# A Nanobody Against Plasmid Stabilization Protein: A Case Study in Interface Chemistry

The target is a bacterial plasmid stabilization protein, and the binder is a nanobody. Residues are numbered sequentially along each chain as shown.

Target sequence: MNYAFHPEALQEYLDGVSWYAHISPRVAEAFILDAEGAIERILTHPRAWPVLEDDVRRCLLKRFPFAIYYCIEDAAITLYAVMHTSRRPGYWRSRTE

Starting nanobody: QVQLQESGGGLVQAGGSLRLSCAASGGISDLISMGWFRQAPGKEREFVAASFLNYNFAYYADSVRGRFTISRDNAKNTVYLEMNSLKPEDTAVYYCAALSNLSSGFRSARSYDFWGQGTQVTVSS

Computed backbone of the complex, before any changes:
Amino acid sequence: MNYAFHPEALQEYLDGVSWYAHISPRVAEAFILDAEGAIERILTHPRAWPVLEDDVRRCLLKRFPFAIYYCIEDAAITLYAVMHTSRRPGYWRSRTE
Amino acid sequence: QVQLQESGGGLVQAGGSLRLSCAASGGISDLISMGWFRQAPGKEREFVAASFLNYNFAYYADSVRGRFTISRDNAKNTVYLEMNSLKPEDTAVYYCAALSNLSSGFRSARSYDFWGQGTQVTVSS
Repeated sequence: MNYAFHPEALQEYLDGVSWYAHISPRVAEAFILDAEGAIERILTHPRAWPVLEDDVRRCLLKRFPFAIYYCIEDAAITLYAVMHTSRRPGYWRSRTE
Repeated sequence: QVQLQESGGGLVQAGGSLRLSCAASGGISDLISMGWFRQAPGKEREFVAASFLNYNFAYYADSVRGRFTISRDNAKNTVYLEMNSLKPEDTAVYYCAALSNLSSGFRSARSYDFWGQGTQVTVSS
């Protein structure tokens, strides 16, 4: 199963990588691995997480305070947000249109 | 379309150094990362190192960390791989790769849409 980032979700992910790289390269690498692990879990079991709204589902990272919001569209996954868990959900809603 | 041109491979004795270059041309403004993979005979292509083009961050395979350094020259749209303390197990064809669309992770060859022709690095004992 293939996936793609919404452009704004990709930017959020890269901003997260940059933020953790300021702490150290090792922390940024751990963040990347955690995010890739979350994406792998989504691709392996795309319906394992409940629909929250508008067909959007959420998978939490294991080590970092981020969540990946996604939809299943035509047998592919679209990642609509890579969101720090301290933010209020919903700011990404326009991305699903 | 992005085009990648590698150079700098060759034969070197164990403990020696080489510097690989990869010049990018074409529609390079959308690139996220450029990096290096390598393939030894009979093995799958494996990740070596990548540089994030808009960030001061480089990412390395564990087998080369501390020995290899990736760098870039933005004026020339070129990335370099400085390989130090070379070992016979570093012998491989080294491929430059560029990523514009993240679809399988930064270490996965499947995420890289553009590839160079490869340059041979041979480390003799």

Both the structures and the changes in binding described here are computed; none has been measured.

## F57Y

The starting nanobody is the first reference. Its Phe57, in CDR2, packs against the target's Val17, Ala21, Pro25, Ala28, Glu29 and Ile32, a largely nonpolar helical surface. The mutation F57Y keeps the aromatic ring and adds a hydroxyl group.

Predicted affinity decreases, so the reference stays as it is. Tyr57 still packs on most of these residues, and its side chain gains a hydrogen bond to the backbone of target Glu29. Elsewhere, the binder's Asp62 now lies close to Glu29, which carries the same charge. A likely reason for the loss is that a polar hydroxyl suits these nonpolar surroundings poorly, and the new hydrogen bond does not make up for it.

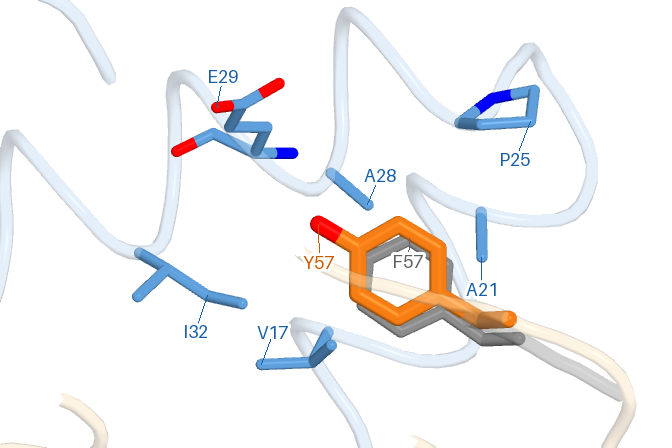
F57Y in close-up, with the old side chain in gray, the new one in orange and target residues Val17, Ala21, Pro25, Ala28, Glu29 and Ile32 in blue. These views use one predicted model apiece and draw its polar contacts as dashes; the text follows the consensus of the predictions, so the two can differ.

## R107M

Arg107 lies in CDR3 and makes no lasting contact with the target in the reference. R107M replaces a long, positively charged side chain with an uncharged, flexible one.

The predicted effect is negative, and the reference is kept. Met107 makes no steady target contact either, so the contacts do not explain the result. One possibility is that the lost positive charge had been mildly useful near an acidic stretch of the target.

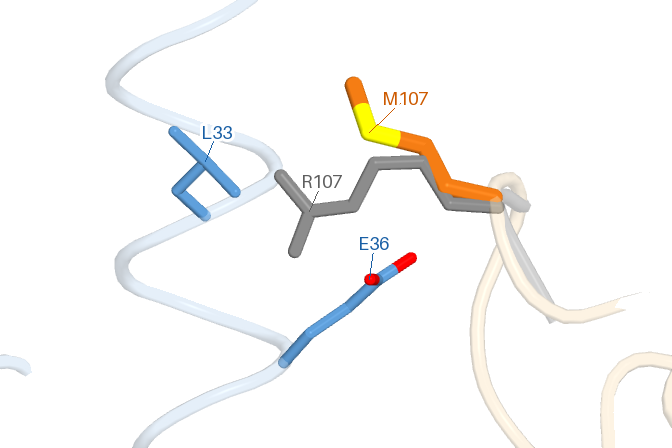
R107M in close-up, with target residues Leu33 and Glu36.

## F57L with S104G

This variant returns to Phe57 and its nonpolar helical surface, now with leucine, which is greasy but has no ring. The second mutation, S104G, is in CDR3, where the backbone of Ser104 hydrogen-bonds to target Tyr3.

Predicted affinity decreases, and the reference is unchanged. Neither new residue is placed reliably by the model, so no replacement contacts can be described. The smaller, non-aromatic Leu57 may fill the space less well, but the pair does not show which mutation is responsible.

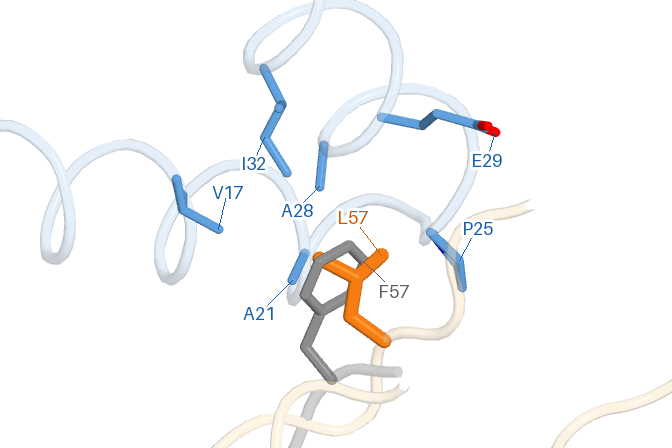
F57L in close-up, with target residues Val17, Ala21, Pro25, Ala28, Glu29 and Ile32.

## Y59D with G105N

Tyr59, in CDR2, packs on target Glu29. Gly105, in CDR3, makes only slight contact with target Tyr3 and Glu36. Y59D introduces a negative charge, while G105N gives a residue with no side chain a polar one.

Predicted affinity drops sharply, leaving the reference in place. The model gives no trustworthy position for either new residue. An aspartate facing Glu29 would set like charges against each other, which is a plausible cause, although G105N could be just as much to blame.

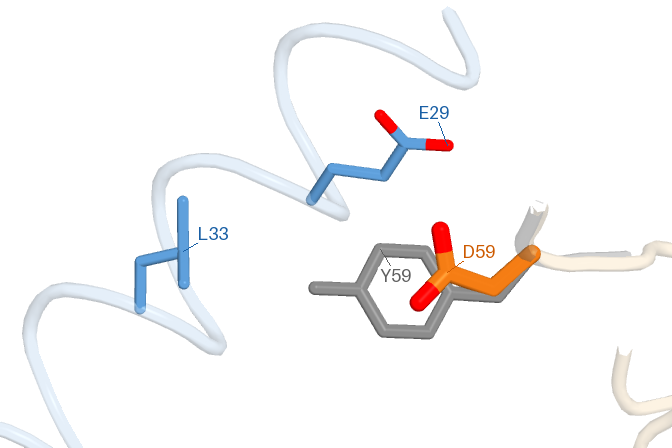
Y59D laid onto the earlier design's pose, with target residues Glu29 and Leu33.

## F57L with S103R

Leucine again replaces Phe57 on the nonpolar helical surface, this time alongside S103R in CDR3. Ser103 only grazes target Tyr3, and arginine is far larger and charged.

The predicted effect is negative, and the reference does not change. Once more, the modelled positions of the new residues are too uncertain to read. Both variants carrying F57L have now lost predicted affinity, which is consistent with a need for the aromatic ring, yet each carried a second mutation, so leucine alone remains unjudged.

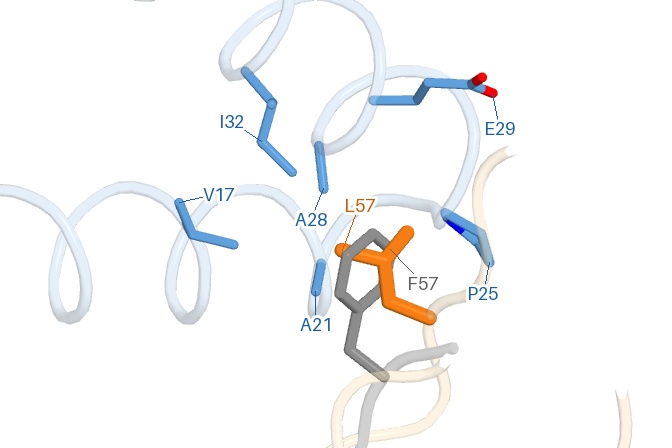
F57L in close-up, with target residues Val17, Ala21, Pro25, Ala28, Glu29 and Ile32.

## F106D

Phe106, in CDR3, packs on the target's Tyr13 and Ile32, and its backbone hydrogen-bonds to target Glu36. F106D exchanges the large aromatic side chain for a short, negatively charged one.

Predicted affinity falls steeply, and the reference holds. No dependable pose emerges for Asp106. Because this is a single mutation, the loss belongs to it: a charged group probably cannot replace a nonpolar ring here, least of all with acidic Glu36 nearby.

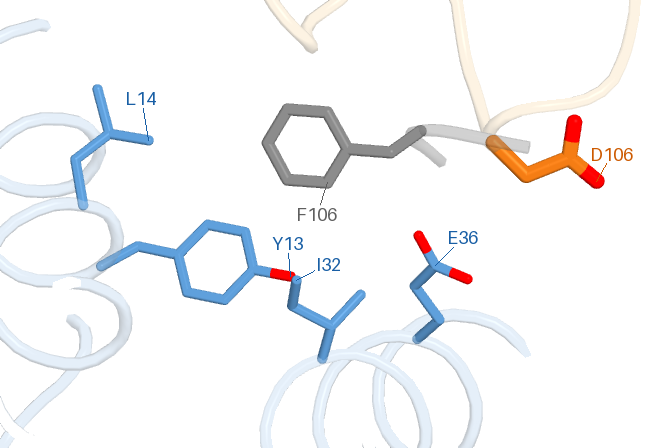
F106D laid onto the earlier design's pose, with target residues Tyr13, Leu14, Ile32 and Glu36.

## S103T with S104A

Two neighboring CDR3 serines change together. Ser103 lightly touches target Tyr3, and the backbone of Ser104 hydrogen-bonds to the same residue. S103T adds a methyl group, while S104A removes a hydroxyl.

Predicted affinity increases, and this variant becomes the new reference. The listed contacts are the same as before: Thr103 still brushes Tyr3, and the backbone of Ala104 keeps its hydrogen bond. They therefore do not account for the gain. Slightly less polar side chains may suit this spot, but the two contributions cannot be separated.

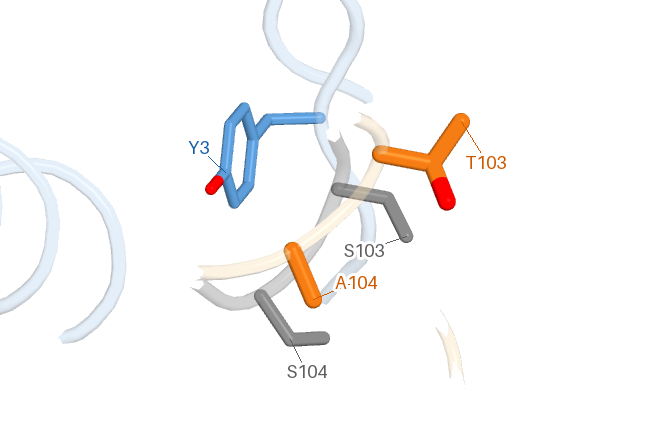
S103T and S104A in close-up, with target residue Tyr3.

## F106G

With Thr103 and Ala104 now in the reference, Phe106 still packs on target Tyr13 and Ile32 and bonds through its backbone to Glu36. F106G removes the side chain altogether.

The predicted effect is strongly negative, and the reference stands. The model cannot place Gly106 with confidence. Glycine has no side chain to cover the nonpolar surface that the ring had covered, which is the simplest explanation.

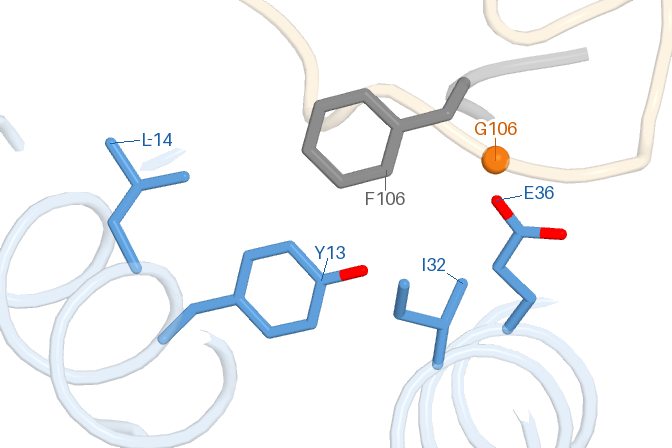
F106G in close-up, with target residues Tyr13, Leu14, Ile32 and Glu36.

## Y59S

Here Tyr59, which packs on target Glu29, is changed on its own. Y59S replaces a large aromatic side chain with a small polar one.

Predicted affinity is essentially unchanged, and the reference is retained. Ser59 still packs on Glu29 and adds a hydrogen bond to it. Elsewhere, the binder's Phe52 gains packing on target Leu14, while Phe57 loses Pro25, Leu102 loses Leu10 and Phe106 loses Tyr13. The new polar contact may roughly offset these losses.

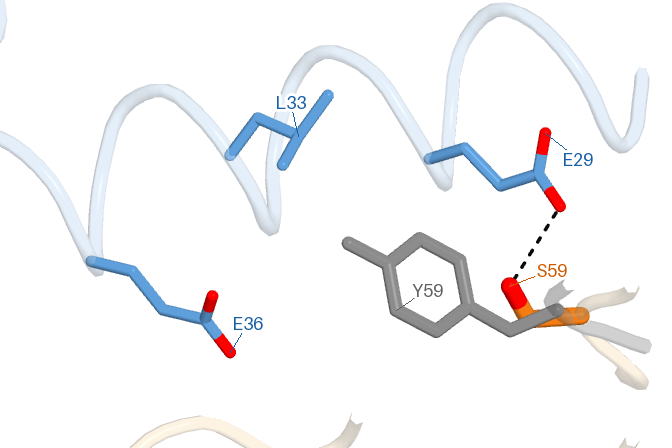
Y59S in close-up, with target residues Glu29, Leu33 and Glu36.

## Y59K with G105R

Tyr59 and Gly105 change together again, both to positively charged residues. Tyr59 packs on target Glu29, and Gly105 lightly touches Tyr3 and Glu36.

Predicted affinity decreases severely, so the reference remains. Neither new side chain settles into a credible position. Opposite charge alone might have favored lysine near Glu29, so any such attraction is evidently not enough. The bulk of arginine in place of glycine is one possible cause, though the pair leaves this open.

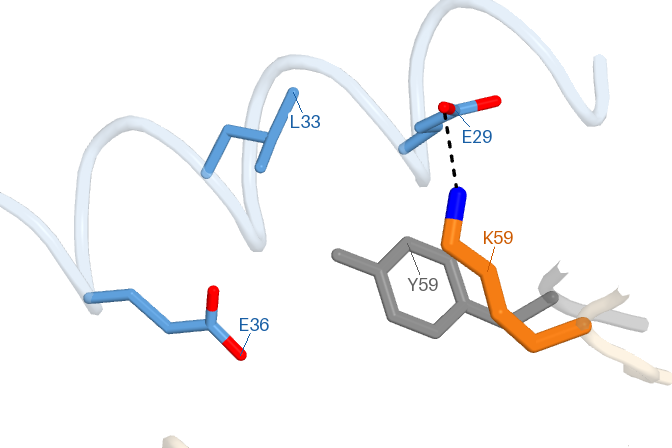
Y59K in close-up, with target residues Glu29, Leu33 and Glu36.

## Y59H with L102M

Tyr59 packs on target Glu29, and Leu102, in CDR3, packs on target Phe5, Leu10 and Tyr13. Y59H brings in a smaller, more polar ring, and L102M a longer, more flexible nonpolar chain.

The predicted effect is negative, and the reference carries on. His59 moves its packing to target Ile32 and Leu33, and Met102 loses Phe5. Tyr55 gains a hydrogen bond to Ser18 and packing on Ala21 but loses Leu14, which Ile32 of the binder also gives up. The backbone hydrogen bond to target Tyr3 passes from Ala104 to one between Thr103 and Phe5. With so much rearranged, neither mutation can be singled out.

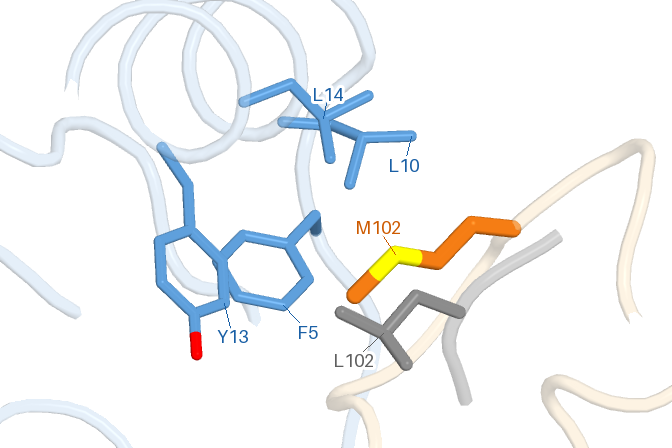
L102M in close-up, with target residues Phe5, Leu10, Tyr13 and Leu14.

## G105D with F106W

Gly105 lightly touches target Tyr3 and Glu36, while its neighbor Phe106 packs on Tyr13 and Ile32 and bonds through its backbone to Glu36. G105D adds a negative charge, and F106W a larger aromatic ring.

Predicted affinity plummets, and the reference is untouched. The new residues have no reliable modelled positions. Aspartate close to Glu36 would be expected to suffer charge repulsion, but the extra size of tryptophan may matter as well.

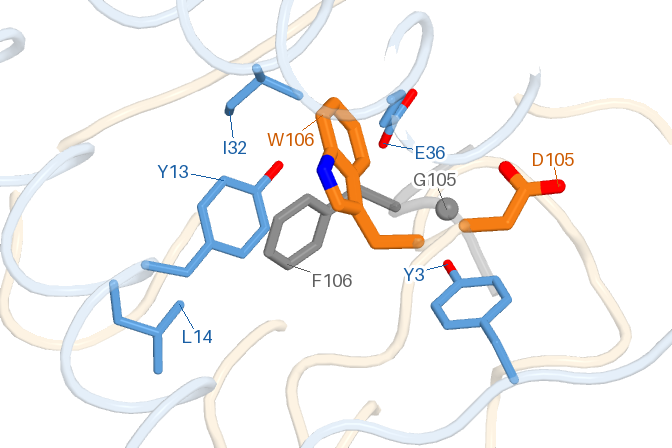
G105D and F106W laid onto the earlier design's pose, with target residues Tyr3, Tyr13, Leu14, Ile32 and Glu36.

## T103D with F106Y

Thr103 grazes target Tyr3, and Phe106 makes the same contacts as before with Tyr13, Ile32 and Glu36. T103D introduces a negative charge, and F106Y adds a hydroxyl to the ring.

The predicted effect is again strongly negative, and the reference persists. The model commits to no position for Asp103 or Tyr106. A polar hydroxyl near Ile32 could be unfavorable, but the new charge at position 103 is an equally reasonable suspect.

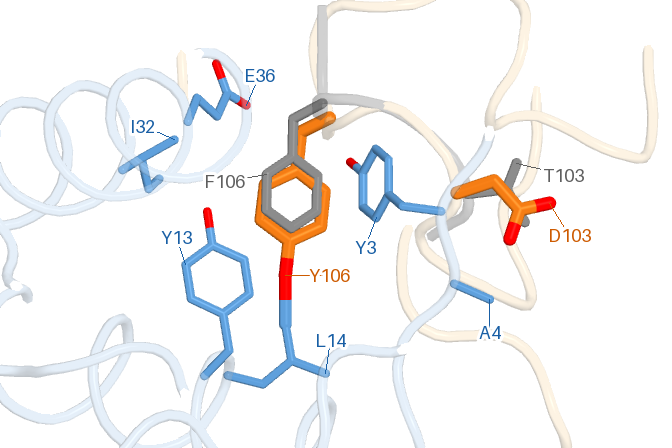
T103D and F106Y in close-up, with target residues Tyr3, Ala4, Tyr13, Leu14, Ile32 and Glu36.

## Y112F

Tyr112 sits late in CDR3 and has no steady contact with the target. Y112F removes only its hydroxyl.

Predicted affinity increases by a large margin, and the variant becomes the reference. Phe112 does not contact the target either. Changes appear elsewhere: the binder's Phe52 and Phe106 both gain packing on target Leu14, and Tyr55 gains a hydrogen bond to Asp15. The effect therefore seems indirect, perhaps because a less polar residue 112 suits the nanobody's own interior, though the contacts cannot confirm this.

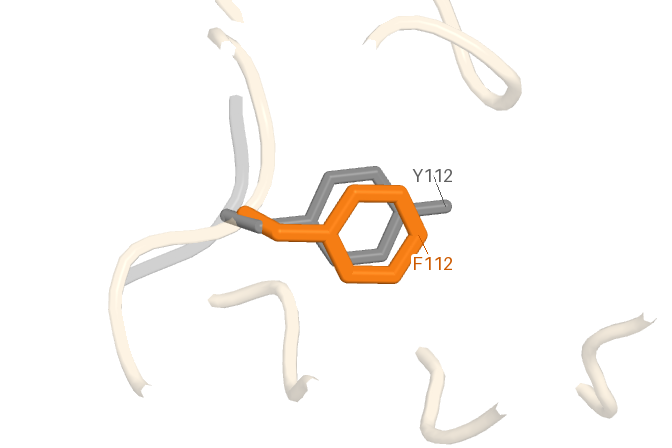
Y112F in close-up, with no target residue near enough to be drawn.

## L102Y with F106P

In the current reference, Leu102 packs on target Phe5, Leu10 and Tyr13. Phe106 packs on Tyr13, Leu14 and Ile32 and keeps its backbone bond to Glu36. L102Y brings in a larger, partly polar ring, and F106P a compact, rigid residue.

Predicted affinity decreases drastically, leaving the reference as it was. Neither replacement is confidently placed. Proline lacks the aromatic surface of phenylalanine, which probably contributes, but the share due to Tyr102 is unknown.

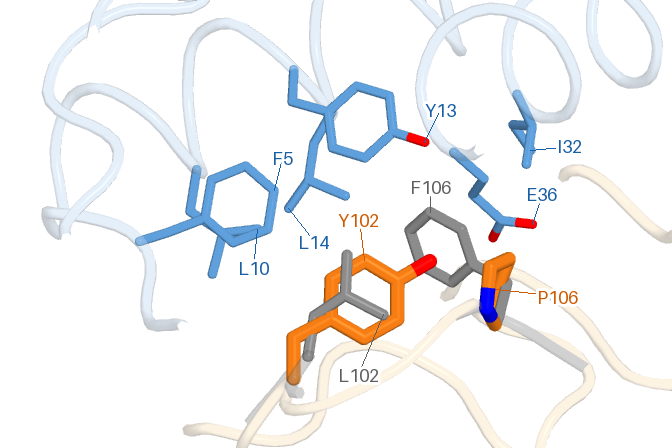
L102Y and F106P laid onto the earlier design's pose, with target residues Phe5, Leu10, Tyr13, Leu14, Ile32 and Glu36.

## A104S

Ala104 hydrogen-bonds to target Tyr3 through its backbone. A104S restores the serine of the starting nanobody, now with Thr103 and Phe112 present.

Predicted affinity barely moves, and the reference is kept. Ser104 makes the same backbone hydrogen bond. Since that bond does not depend on the side chain, it is reasonable that either small residue serves.

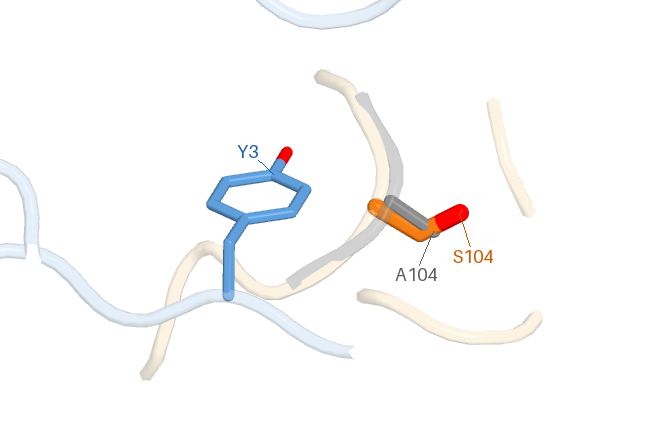
A104S in close-up, with target residue Tyr3.

## L99M with R107Y

Leu99, in CDR3, has no steady target contact. Arg107, by contrast, forms a salt bridge with target Glu29 in the current reference. L99M swaps one nonpolar side chain for another, and R107Y trades a positive charge for an aromatic ring.

Predicted affinity increases, and this variant becomes the reference. Met99 still makes no steady contact, while Tyr107 only skims Glu29, Ile32, Leu33 and Glu36. The salt bridge is thus dispensable in this setting. An aromatic ring may suit the mixed surface better, but L99M could also be the source of the gain.

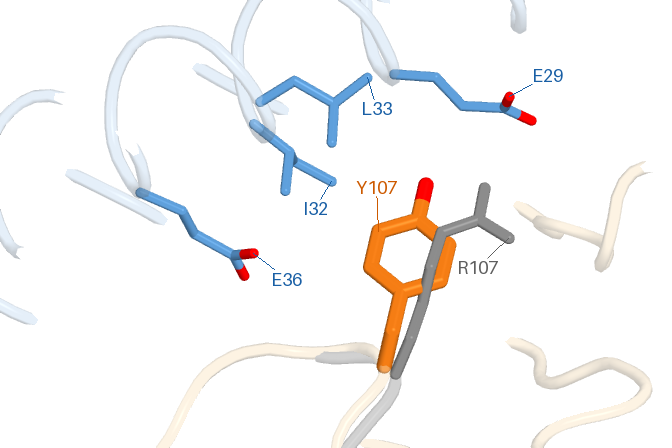
R107Y in close-up, with target residues Glu29, Ile32, Leu33 and Glu36.

## The Final Design

This last reference is the best design overall. It carries S103T, S104A, Y112F, L99M and R107Y, and its predicted affinity is far higher than that of the starting nanobody.

Final nanobody: QVQLQESGGGLVQAGGSLRLSCAASGGISDLISMGWFRQAPGKEREFVAASFLNYNFAYYADSVRGRFTISRDNAKNTVYLEMNSLKPEDTAVYYCAAMSNLTAGFYSARSFDFWGQGTQVTVSS

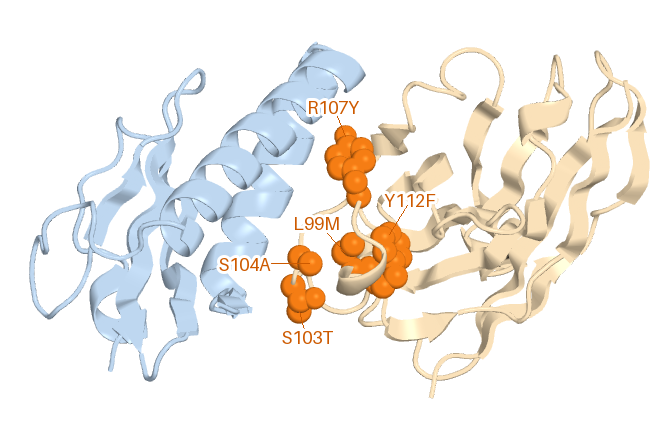
The whole final complex, with the target in pale blue, the binder in pale orange and the side chains that differ from the start as orange spheres.

## What This Target Wants from a Binder

The predictions favor a nonpolar, partly aromatic binder surface against the target's helices. Phe106 is the clearest anchor, set against Tyr13, Leu14 and Ile32. Aspartate and glycine each fail badly there on their own, and tryptophan, tyrosine and proline do no better in pairs. Phe57 also looks well suited to its nonpolar patch: tyrosine alone weakens predicted binding, and leucine does so in combination.

Position 59 is more forgiving. Tyrosine and serine are predicted to be about equal beside Glu29, whereas aspartate, lysine and histidine appear only in losing pairs. Leu102 is best kept for now, since methionine and tyrosine were tried only alongside other mutations. Gly105 also merits caution: every variant that replaces it loses heavily, always with a partner mutation.

Near Tyr3, small residues are favored: threonine at 103, and alanine or serine at 104, where the backbone can make the contact. Arginine and aspartate at 103 appear only in variants that lose. At 107, methionine is predicted to be worse than arginine, while tyrosine does well together with L99M.

Finally, Phe112 shows that a residue need not touch the target to matter. The predictions favor looking behind the interface as well as at it, and avoiding new negative charges near Glu29 and Glu36.